# Side-chain swaps in a minibinder against a Maricaulis GNAT acetyltransferase

Target sequence: MQTTSNHPAGIVLRRGERSDIAALTRVFYRAVREGAGPEYSTEQRAAWAPAPPEVEAWDKRLTPQAVFVAELDGAVIGFMSVKSDGYIDLAFVDPEHIGHGVAQLLYDRLEAHARETGMERLYSDASARARILFERQGWTVEAAQKPMIRGVELHNYRMSKALADED

Starting binder sequence: SLEDLSFDEQINLVLQIFFAQEQLNIDELDPEELELLEEALQLEIDFFSAAAEHTEDPEFRAFLEEIVEGDKAELEEVRRRRQ

Modelled complex:
Amino acid sequence: MQTTSNHPAGIVLRRGERSDIAALTRVFYRAVREGAGPEYSTEQRAAWAPAPPEVEAWDKRLTPQAVFVAELDGAVIGFMSVKSDGYIDLAFVDPEHIGHGVAQLLYDRLEAHARETGMERLYSDASARARILFERQGWTVEAAQKPMIRGVELHNYRMSKALADED
Amino acid sequence: SLEDLSFDEQINLVLQIFFAQEQLNIDELDPEELELLEEALQLEIDFFSAAAEHTEDPEFRAFLEEIVEGDKAELEEVRRRRQ
């Protein structure tokens, strides 16, 4: 069975390797500094994330996970990661490539991997907005949660998708 | 639990809000999804308003207050479409 994908716009999906970690931190950093939220200046976003994440910390975090990478013209433009128990940890797309189906391609590849390796379900923690996207993919809410972030309560959702049948 | 989130994990949760905003076209939401978006916007307003009151950094506060104003405008638009 082939592992390569034929996708519109020349996007190539592949497994991520440790040599990719620096590129992944740059995608995350660009998502914070240059993407999302059309009403903000670059300086205001810099207050939220003043520097890229440390490569060593991300290497430790991502090495035990399966990482899926989207490339265009040899550059990493997006990625997703999943732990062996089905937890989707990180999912980011380069801001210049949002709206081109990159996230969907990565998700489909990740879900296929989860089914191929016998995971019984996928799960993650989703913001209330992201919940809409997860429900479109067949995910359901397991629990509403109220984690504390720097002393302030955030409402989010534990969500999951059973992988018992492929259709 | 989420109480022990690292800085990167906290940023990831906030970025999901922005990512979903860019992935959702309000004109393409069905009535059930519009209801969910209305609820999400209220939760975001509550969270970011509380964060703005909590922080002592005036630049970060201004950032959070602009998120709140954007969410309020979007909430008004969602409510208009649901009526």

The target is a GNAT-family acetyltransferase from Maricaulis, and the binder has 83 residues and three helices. Its first helix lies across target residues Phe28, Val32, Trp48 and Phe92. Its second meets the target helix bearing Arg129, Ile132 and Arg136 and the loop around Val152, while its third reaches target Tyr40, Gln44, Trp48 and Arg129.

All structures and binding outcomes here are computational estimates, and none has been measured. Each step is made from the parent sequence, meaning the best design so far, and compared with it.

## Step 1: Leu29→Phe

Binder Leu29, in a loop, only grazes target Arg136. With phenylalanine there, computed binding is about the same, and the parent stays. The ring rests against target Ile132, as binder Leu37 now does, but this extra packing brings no evident benefit.

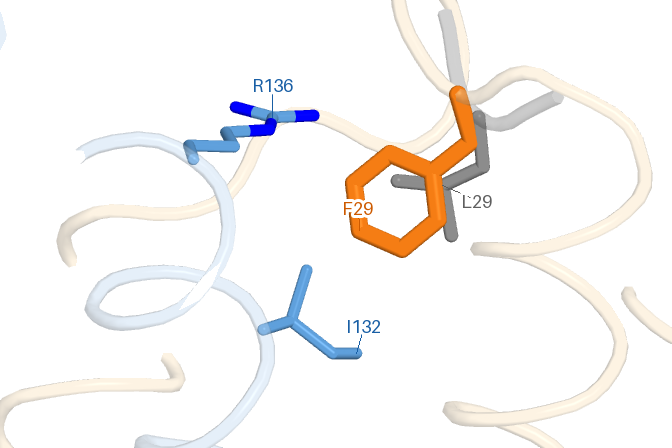
Leu29→Phe beside target Ile132 and Arg136, with the old side chain gray, the new one orange and target residues blue. These views use one predicted model apiece and draw its polar contacts as dashes; only those that persist from model to model count as bonds in the text.

## Step 2: Glu33→Tyr/Ile67→Ala

In binder helix 2, Glu33 lies against target Ile132 and forms a salt bridge with Arg136. Ile67, in helix 3, contacts target Tyr40. The pair gives a predicted loss and is dropped. Tyrosine touches both of the glutamate's partners but cannot pair charges, and alanine hardly reaches target Tyr40. Either deficit could be responsible.

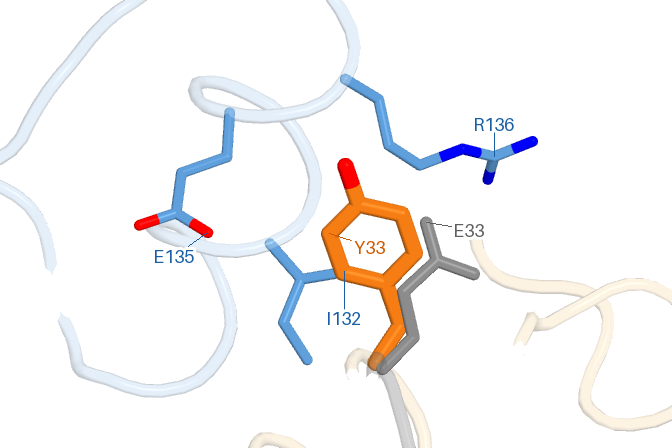
Glu33→Tyr with target Ile132, Glu135 and Arg136.

## Step 3: Asp8→Leu/Glu33→Arg

Asp8, in binder helix 1, has marginal contact with target Arg61, while Glu33 pairs with target Arg136. Computed binding goes down, so neither swap is kept. Leucine finds target Pro53 and Trp58, and arginine stays against target Ile132. The salt bridge is gone, however, and replacing an acid with a base near target Arg136 plausibly outweighs the new packing.

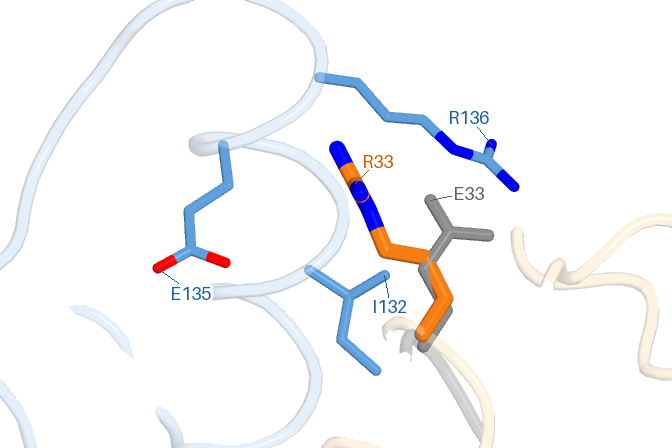
Glu33→Arg with target Ile132, Glu135 and Arg136.

## Step 4: Glu9→Gly/Glu33→Ala

Binder Glu9 brushes target Arg61 from helix 1, and Glu33 meets target Ile132 and Arg136. This variant underperforms in silico and is set aside. Glycine has no lasting contact and may loosen the helix, while alanine loses the salt bridge and most of the packing. The missing bridge is common to all the Glu33 variants, making it a likely cause, though that position never changes alone.

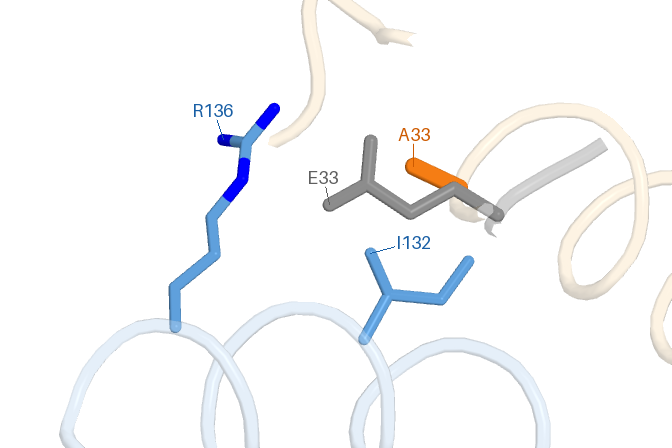
Glu33→Ala with target Ile132 and Arg136.

## Step 5: Gln21→Met

Gln21, in binder helix 1, rests against target Arg129. Methionine is predicted to be harmless but no improvement, and the parent stands. It keeps that contact, suggesting that the amide is dispensable. Elsewhere, binder Phe18 loses its packing with target Ala36 at no clear cost.

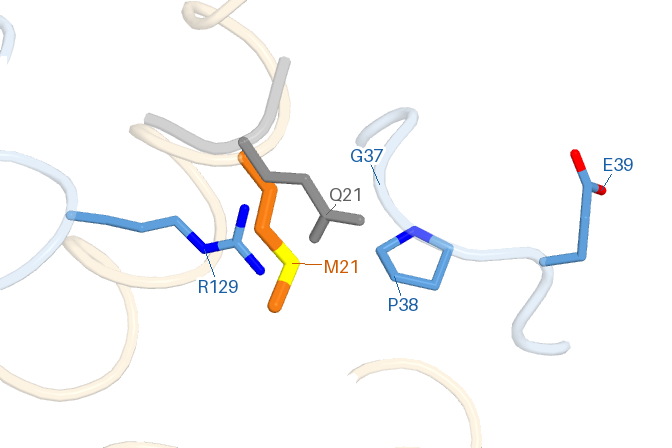
Gln21→Met with target Gly37, Pro38, Glu39 and Arg129.

## Step 6: Glu28→Asp

Binder loop residue Glu28 makes only glancing contact with target Arg136. Shortening it leaves computed binding essentially level, so the swap is not adopted. Asp28 hydrogen-bonds to that arginine through its own backbone, a bond that may add little where water competes for it.

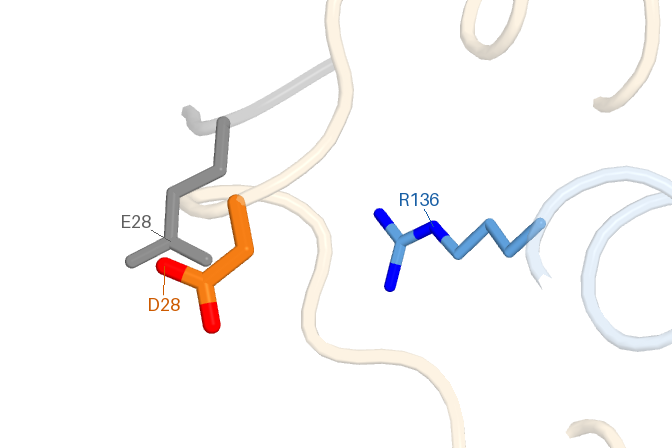
Glu28→Asp beside target Arg136.

## Step 7: Leu13→Met/Glu44→Leu

Leu13, in binder helix 1, contacts target Leu154. Glu44, in helix 2, lies against target Arg129 and forms a salt bridge with it. The result is a large predicted loss, and both swaps are discarded.

The binder shifts, with Met13 meeting target Phe28 and Leu44 scarcely reaching target Arg129. Binder Ile11 and Val14 also leave target Trp48. Losing the charge pair is a likely contributor, but the methionine may share the blame.

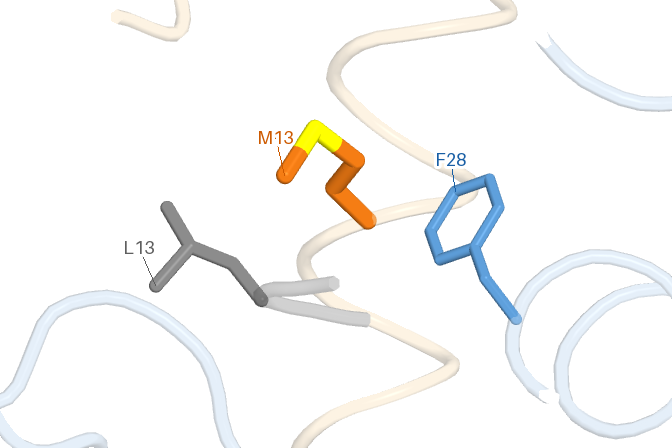
Leu13→Met near target Phe28, with the old binder overlaid on the new pose.

## Step 8: Ile17→Ala

From binder helix 1, Ile17 lightly touches target Ser127 and Arg129. The calculation has no clear preference, and the parent is retained. Alanine has no stable contact, and the binder shifts: Ile11 and Val14 leave target Trp48, while new contacts form with target Arg150, Val152 and Leu154. These changes may offset each other, so a shift need not mean a predicted loss.

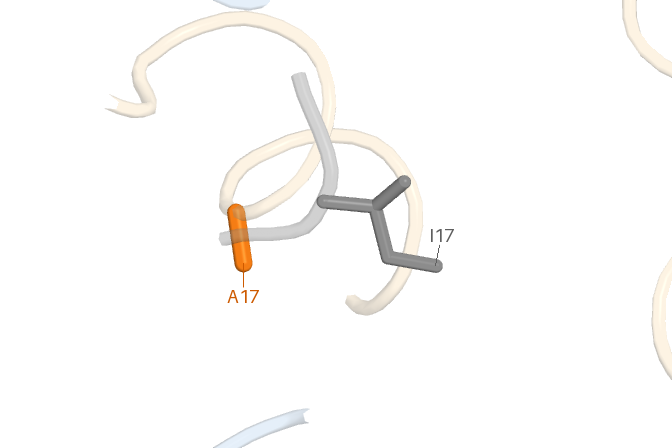
Ile17→Ala, with the old binder overlaid on the new pose and no target residue near enough to draw.

## Step 9: Glu44→Asn/Ile67→Leu

Binder Glu44 pairs with target Arg129, and binder Ile67 sits against target Tyr40. The combination is disfavored by the calculation and is not kept. In a shifted pose, Leu67 retains the tyrosine contact and adds a hydrogen bond from its backbone, but Asn44 has no steady partner. As in step 7, removing the acid from target Arg129 is a plausible cause.

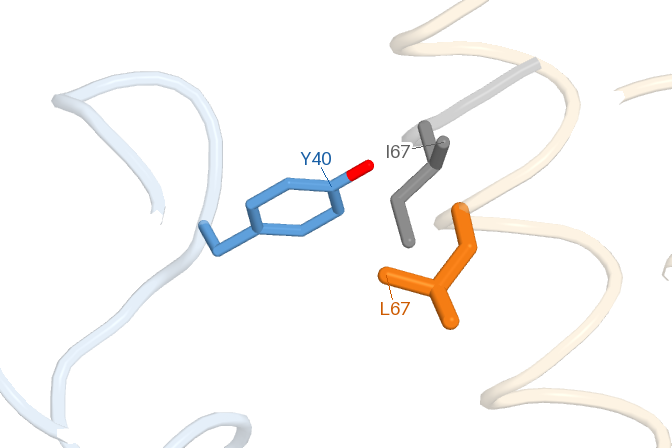
Ile67→Leu beside target Tyr40.

## Step 10: His54→Asn/Phe60→Leu

His54, in binder helix 2, hydrogen-bonds to the backbone of target Arg150 and touches Gly151 and Val152. Phe60, in helix 3, leans on target Trp48. Computed binding hardly moves, and the parent stays. Asn54 keeps only the valine contact, while Leu60 meets target Ala47 and Trp48. In this combination, neither the hydrogen bond nor the aromatic ring seems essential.

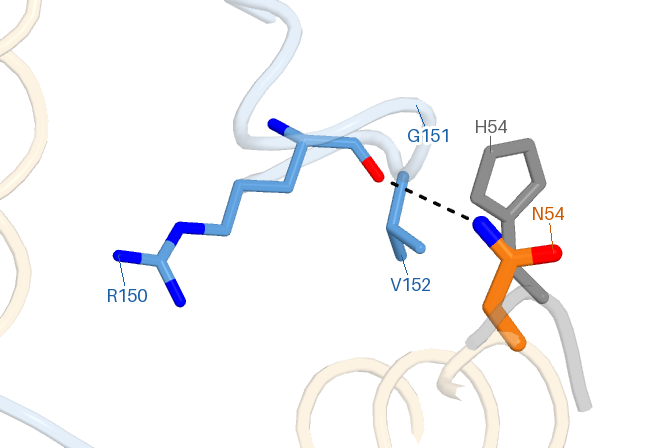
His54→Asn with target Arg150, Gly151 and Val152.

## Step 11: Ala50→Leu/Phe63→Ser

Ala50, in binder helix 2, just reaches target Val152, while Phe63, in helix 3, packs against target Tyr40, Gln44 and Trp48. The variant roughly matches the parent in silico and is not carried forward. Leucine engages the valine more fully, and serine retains only the glutamine contact. A gain may cancel a loss, or both swaps may matter little.

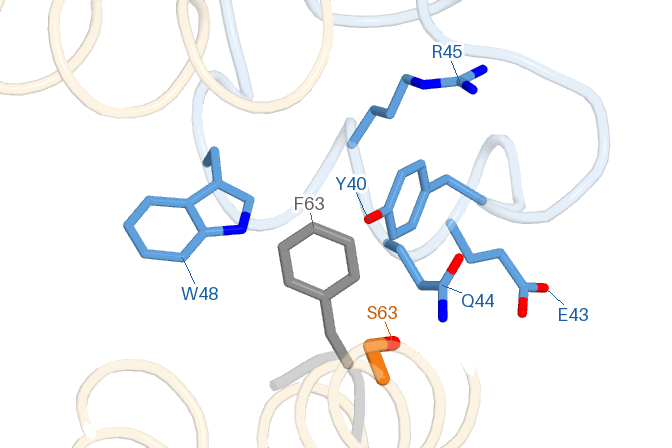
Phe63→Ser with target Tyr40, Glu43, Gln44, Arg45 and Trp48.

## Step 12: Glu74→Arg

Glu74, in binder helix 3, forms a salt bridge with target Arg129. Reversing its charge is predicted to be harmful, so the glutamate stays. The new arginine puts like charges close together, and binder Ala20 and Gln21 lose contact with target Ala130 and Arg129, respectively. As a lone swap, this is the cleanest evidence that the calculation favors an acid beside Arg129.

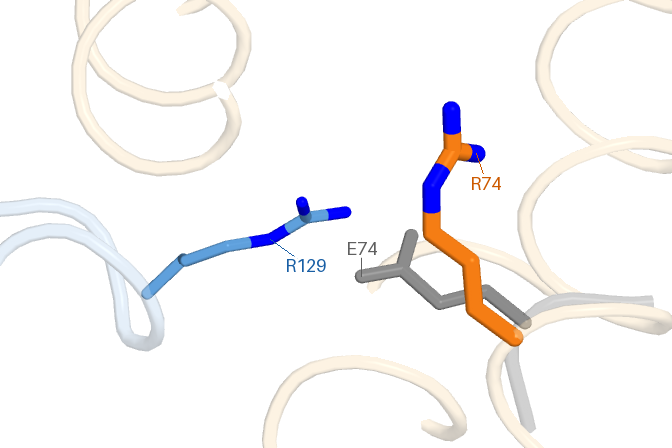
Glu74→Arg beside target Arg129.

## Step 13: Gln10→Leu/Leu36→Lys

Gln10, in binder helix 1, contacts target Ile149, and Leu36, in helix 2, contacts target Ile132. Computed binding goes up, and this variant becomes the parent sequence.

Leu10 now lies against target Arg150. Lys36 keeps the isoleucine contact and gains a salt bridge with target Glu135, despite sitting near the positive Arg131. Lysine may suit this spot because its hydrocarbon stem can pack while its tip pairs with an acid. Binder Gln16 also gains a hydrogen bond to target Ser127. Neither swap can be credited alone.

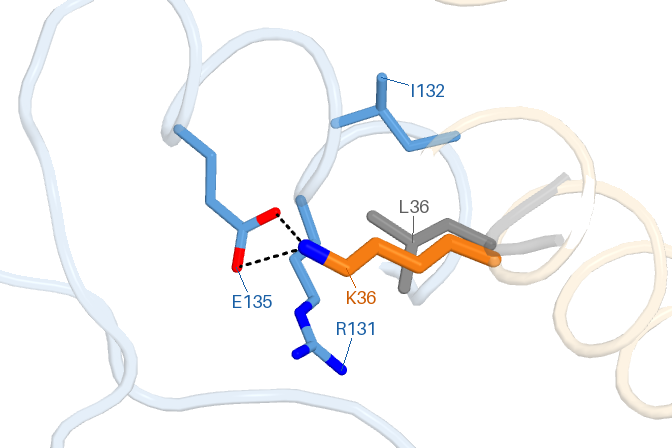
Leu36→Lys with target Arg131, Ile132 and Glu135.

## Step 14: Leu13→Lys/Ala62→Ser

Binder Leu13 rests on target Leu154, and Ala62, in helix 3, skims target Gln44. Together the swaps bring a predicted loss and are rejected. Lysine keeps the leucine contact, and serine hydrogen-bonds to the glutamine. Binder Gln16, however, loses its hydrogen bonds to target Asp125 and Ser127. A new charge one helical turn from Gln16 may disturb those bonds, although the lysine is not tested alone.

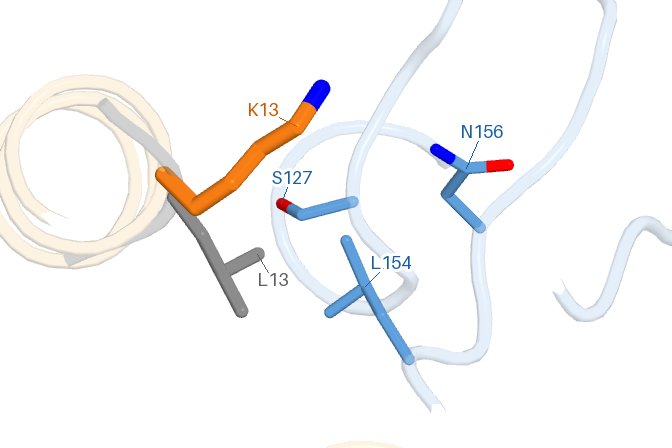
Leu13→Lys with target Ser127, Leu154 and Asn156.

## Step 15: Glu22→Asp/Ile67→Thr

Glu22, late in binder helix 1, touches target Ile98, while Ile67 touches target Tyr40. Predicted binding is about unchanged, and the parent is kept. The binder repositions, and Asp22 hydrogen-bonds to the target backbone from Gly99 through Ala103, as carboxylates often do near the start of a helix. Thr67 has no persistent contact and binder Leu10 leaves target Arg150, losses that may cancel the new bonds.

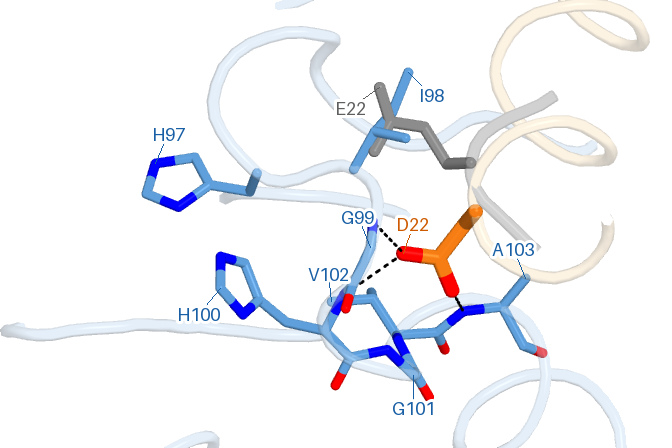
Glu22→Asp with target His97 through Ala103, the old binder overlaid on the new pose.

## Step 16: Asn12→Gln

In the current parent, Asn12 of binder helix 1 only grazes target Phe28. Glutamine outperforms it in silico and joins the parent sequence. The longer side chain lightly touches target Phe28, Arg61, Leu90 and Phe92, which hardly explains the result. The benefit may be indirect, since binder Ile11, Ile17 and Glu59 gain packing with target Phe28, Ser127 and Ala47, respectively.

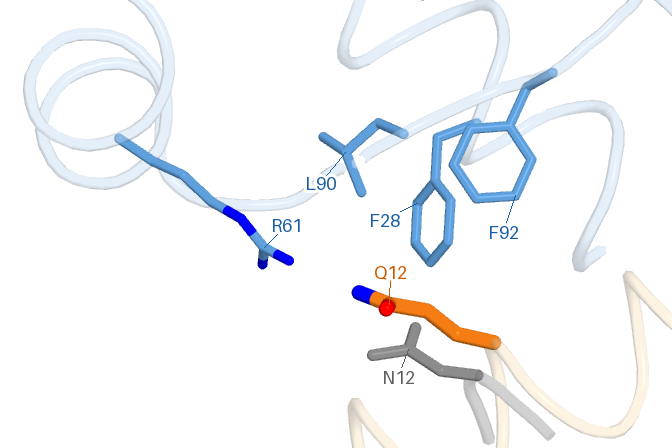
Asn12→Gln with target Phe28, Arg61, Leu90 and Phe92.

## Step 17: Glu22→Asp/Ile67→Thr

The swaps of step 15 are applied to the parent carrying Gln12. Here binder Glu22 contacts target Ala36 and Ile98, and Ile67 brushes target Pro38. Computed binding goes down sharply, and the pair is dropped.

Asp22 touches target Ile98 without the earlier backbone hydrogen bonds, and Thr67 hydrogen-bonds to target Tyr40. Binder Phe18, Glu59 and Phe63 lose contact with target Gly37, Ala47 and Ser41, respectively. The missing backbone bonds may leave such losses uncompensated. Swaps tolerated in one parent need not transfer to a nearly identical one.

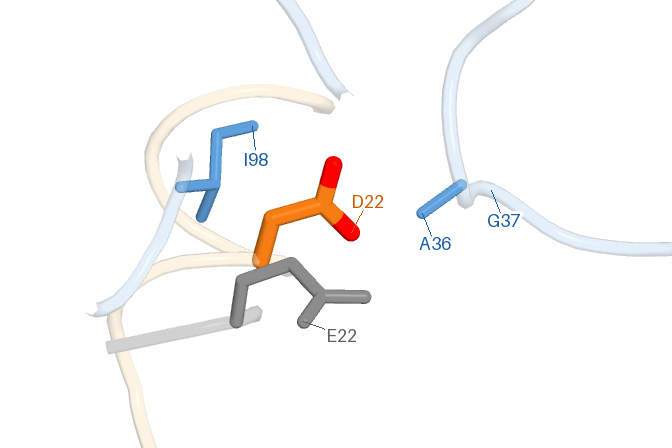
Glu22→Asp with target Ala36, Gly37 and Ile98.

## Step 18: Leu41→Asp/Glu44→Asp

In binder helix 2, Leu41 is at the edge of contact with target Arg129, and Glu44 forms a salt bridge with it. The calculation strongly disfavors this pair, leaving the parent in place.

Asp41 takes up a salt bridge to that arginine, while the shorter Asp44 scarcely reaches it. The binder shifts, its Ile11 leaves target Phe28, and its Gln16 loses the bonds to the target backbone. An acid's position and reach seem to matter more than total negative charge, though aspartate's poor helix propensity could also contribute.

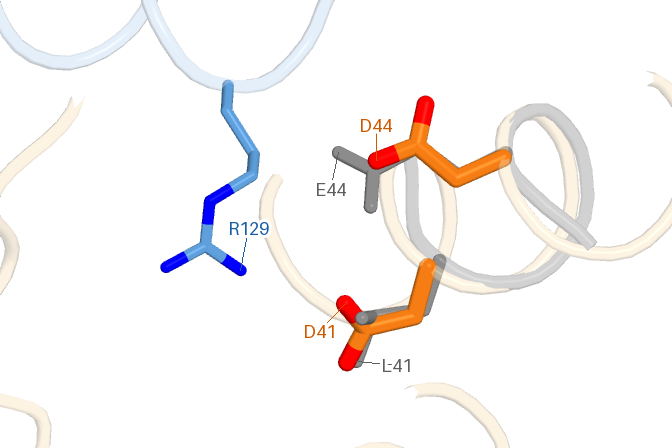
Leu41→Asp/Glu44→Asp beside target Arg129.

## The resulting design: Gln10→Leu/Asn12→Gln/Leu36→Lys

The best design carries the swaps from steps 13 and 16. Its computed binding is far better than that of the starting binder, and its interface is predicted with confidence.

Final binder sequence: SLEDLSFDELIQLVLQIFFAQEQLNIDELDPEELEKLEEALQLEIDFFSAAAEHTEDPEFRAFLEEIVEGDKAELEEVRRRRQ

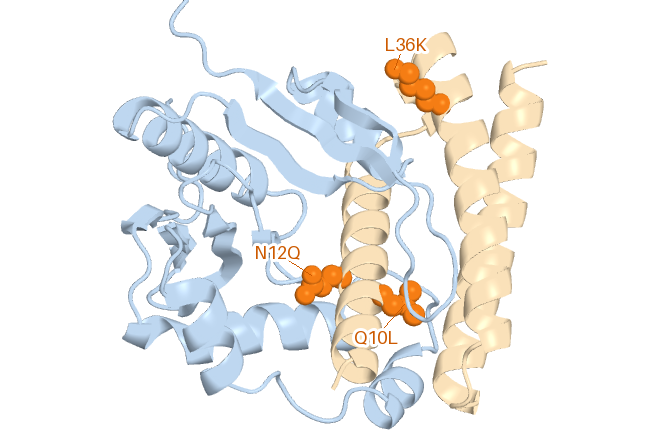
The whole final complex, with the target pale blue, the binder pale orange and the side chains that differ from the start as orange spheres.

## What this target wants from a binder

The predictions favor acids facing the target's arginines: binder Glu44, Asp71 and Glu74 around target Arg129, and binder Glu33 at target Arg136. Support is direct for Glu74, comes from paired swaps for Glu33 and Glu44, and is only structural for Asp71. Also favored are binder Gln12 and the combination of Leu10, against target Arg150, with Lys36, beside target Glu135.

The modelled hydrophobic contacts center on binder Ile11 and Leu15 against target Phe28 and Val32, binder Phe19 and Leu24 against target Leu133, and binder Phe47 against the target's Val152 loop. Binder Gln16 supplies an amide for the backbone of target Asp125 and Ser127. These positions are not varied, so their importance is inferred. Binder positions 17, 21, 28 and 29 tolerate the single swaps tried, as do 54 with 60 and 50 with 63 in pairs.

The predictions argue against removing or reversing the arginine-facing acids, shortening Glu44 while adding an acid nearby, or disturbing the bonds of Gln16. They also suggest caution at Leu13 and with Glu22→Asp/Ile67→Thr alongside Gln12. The favored designs add contacts while keeping the existing salt bridges in place.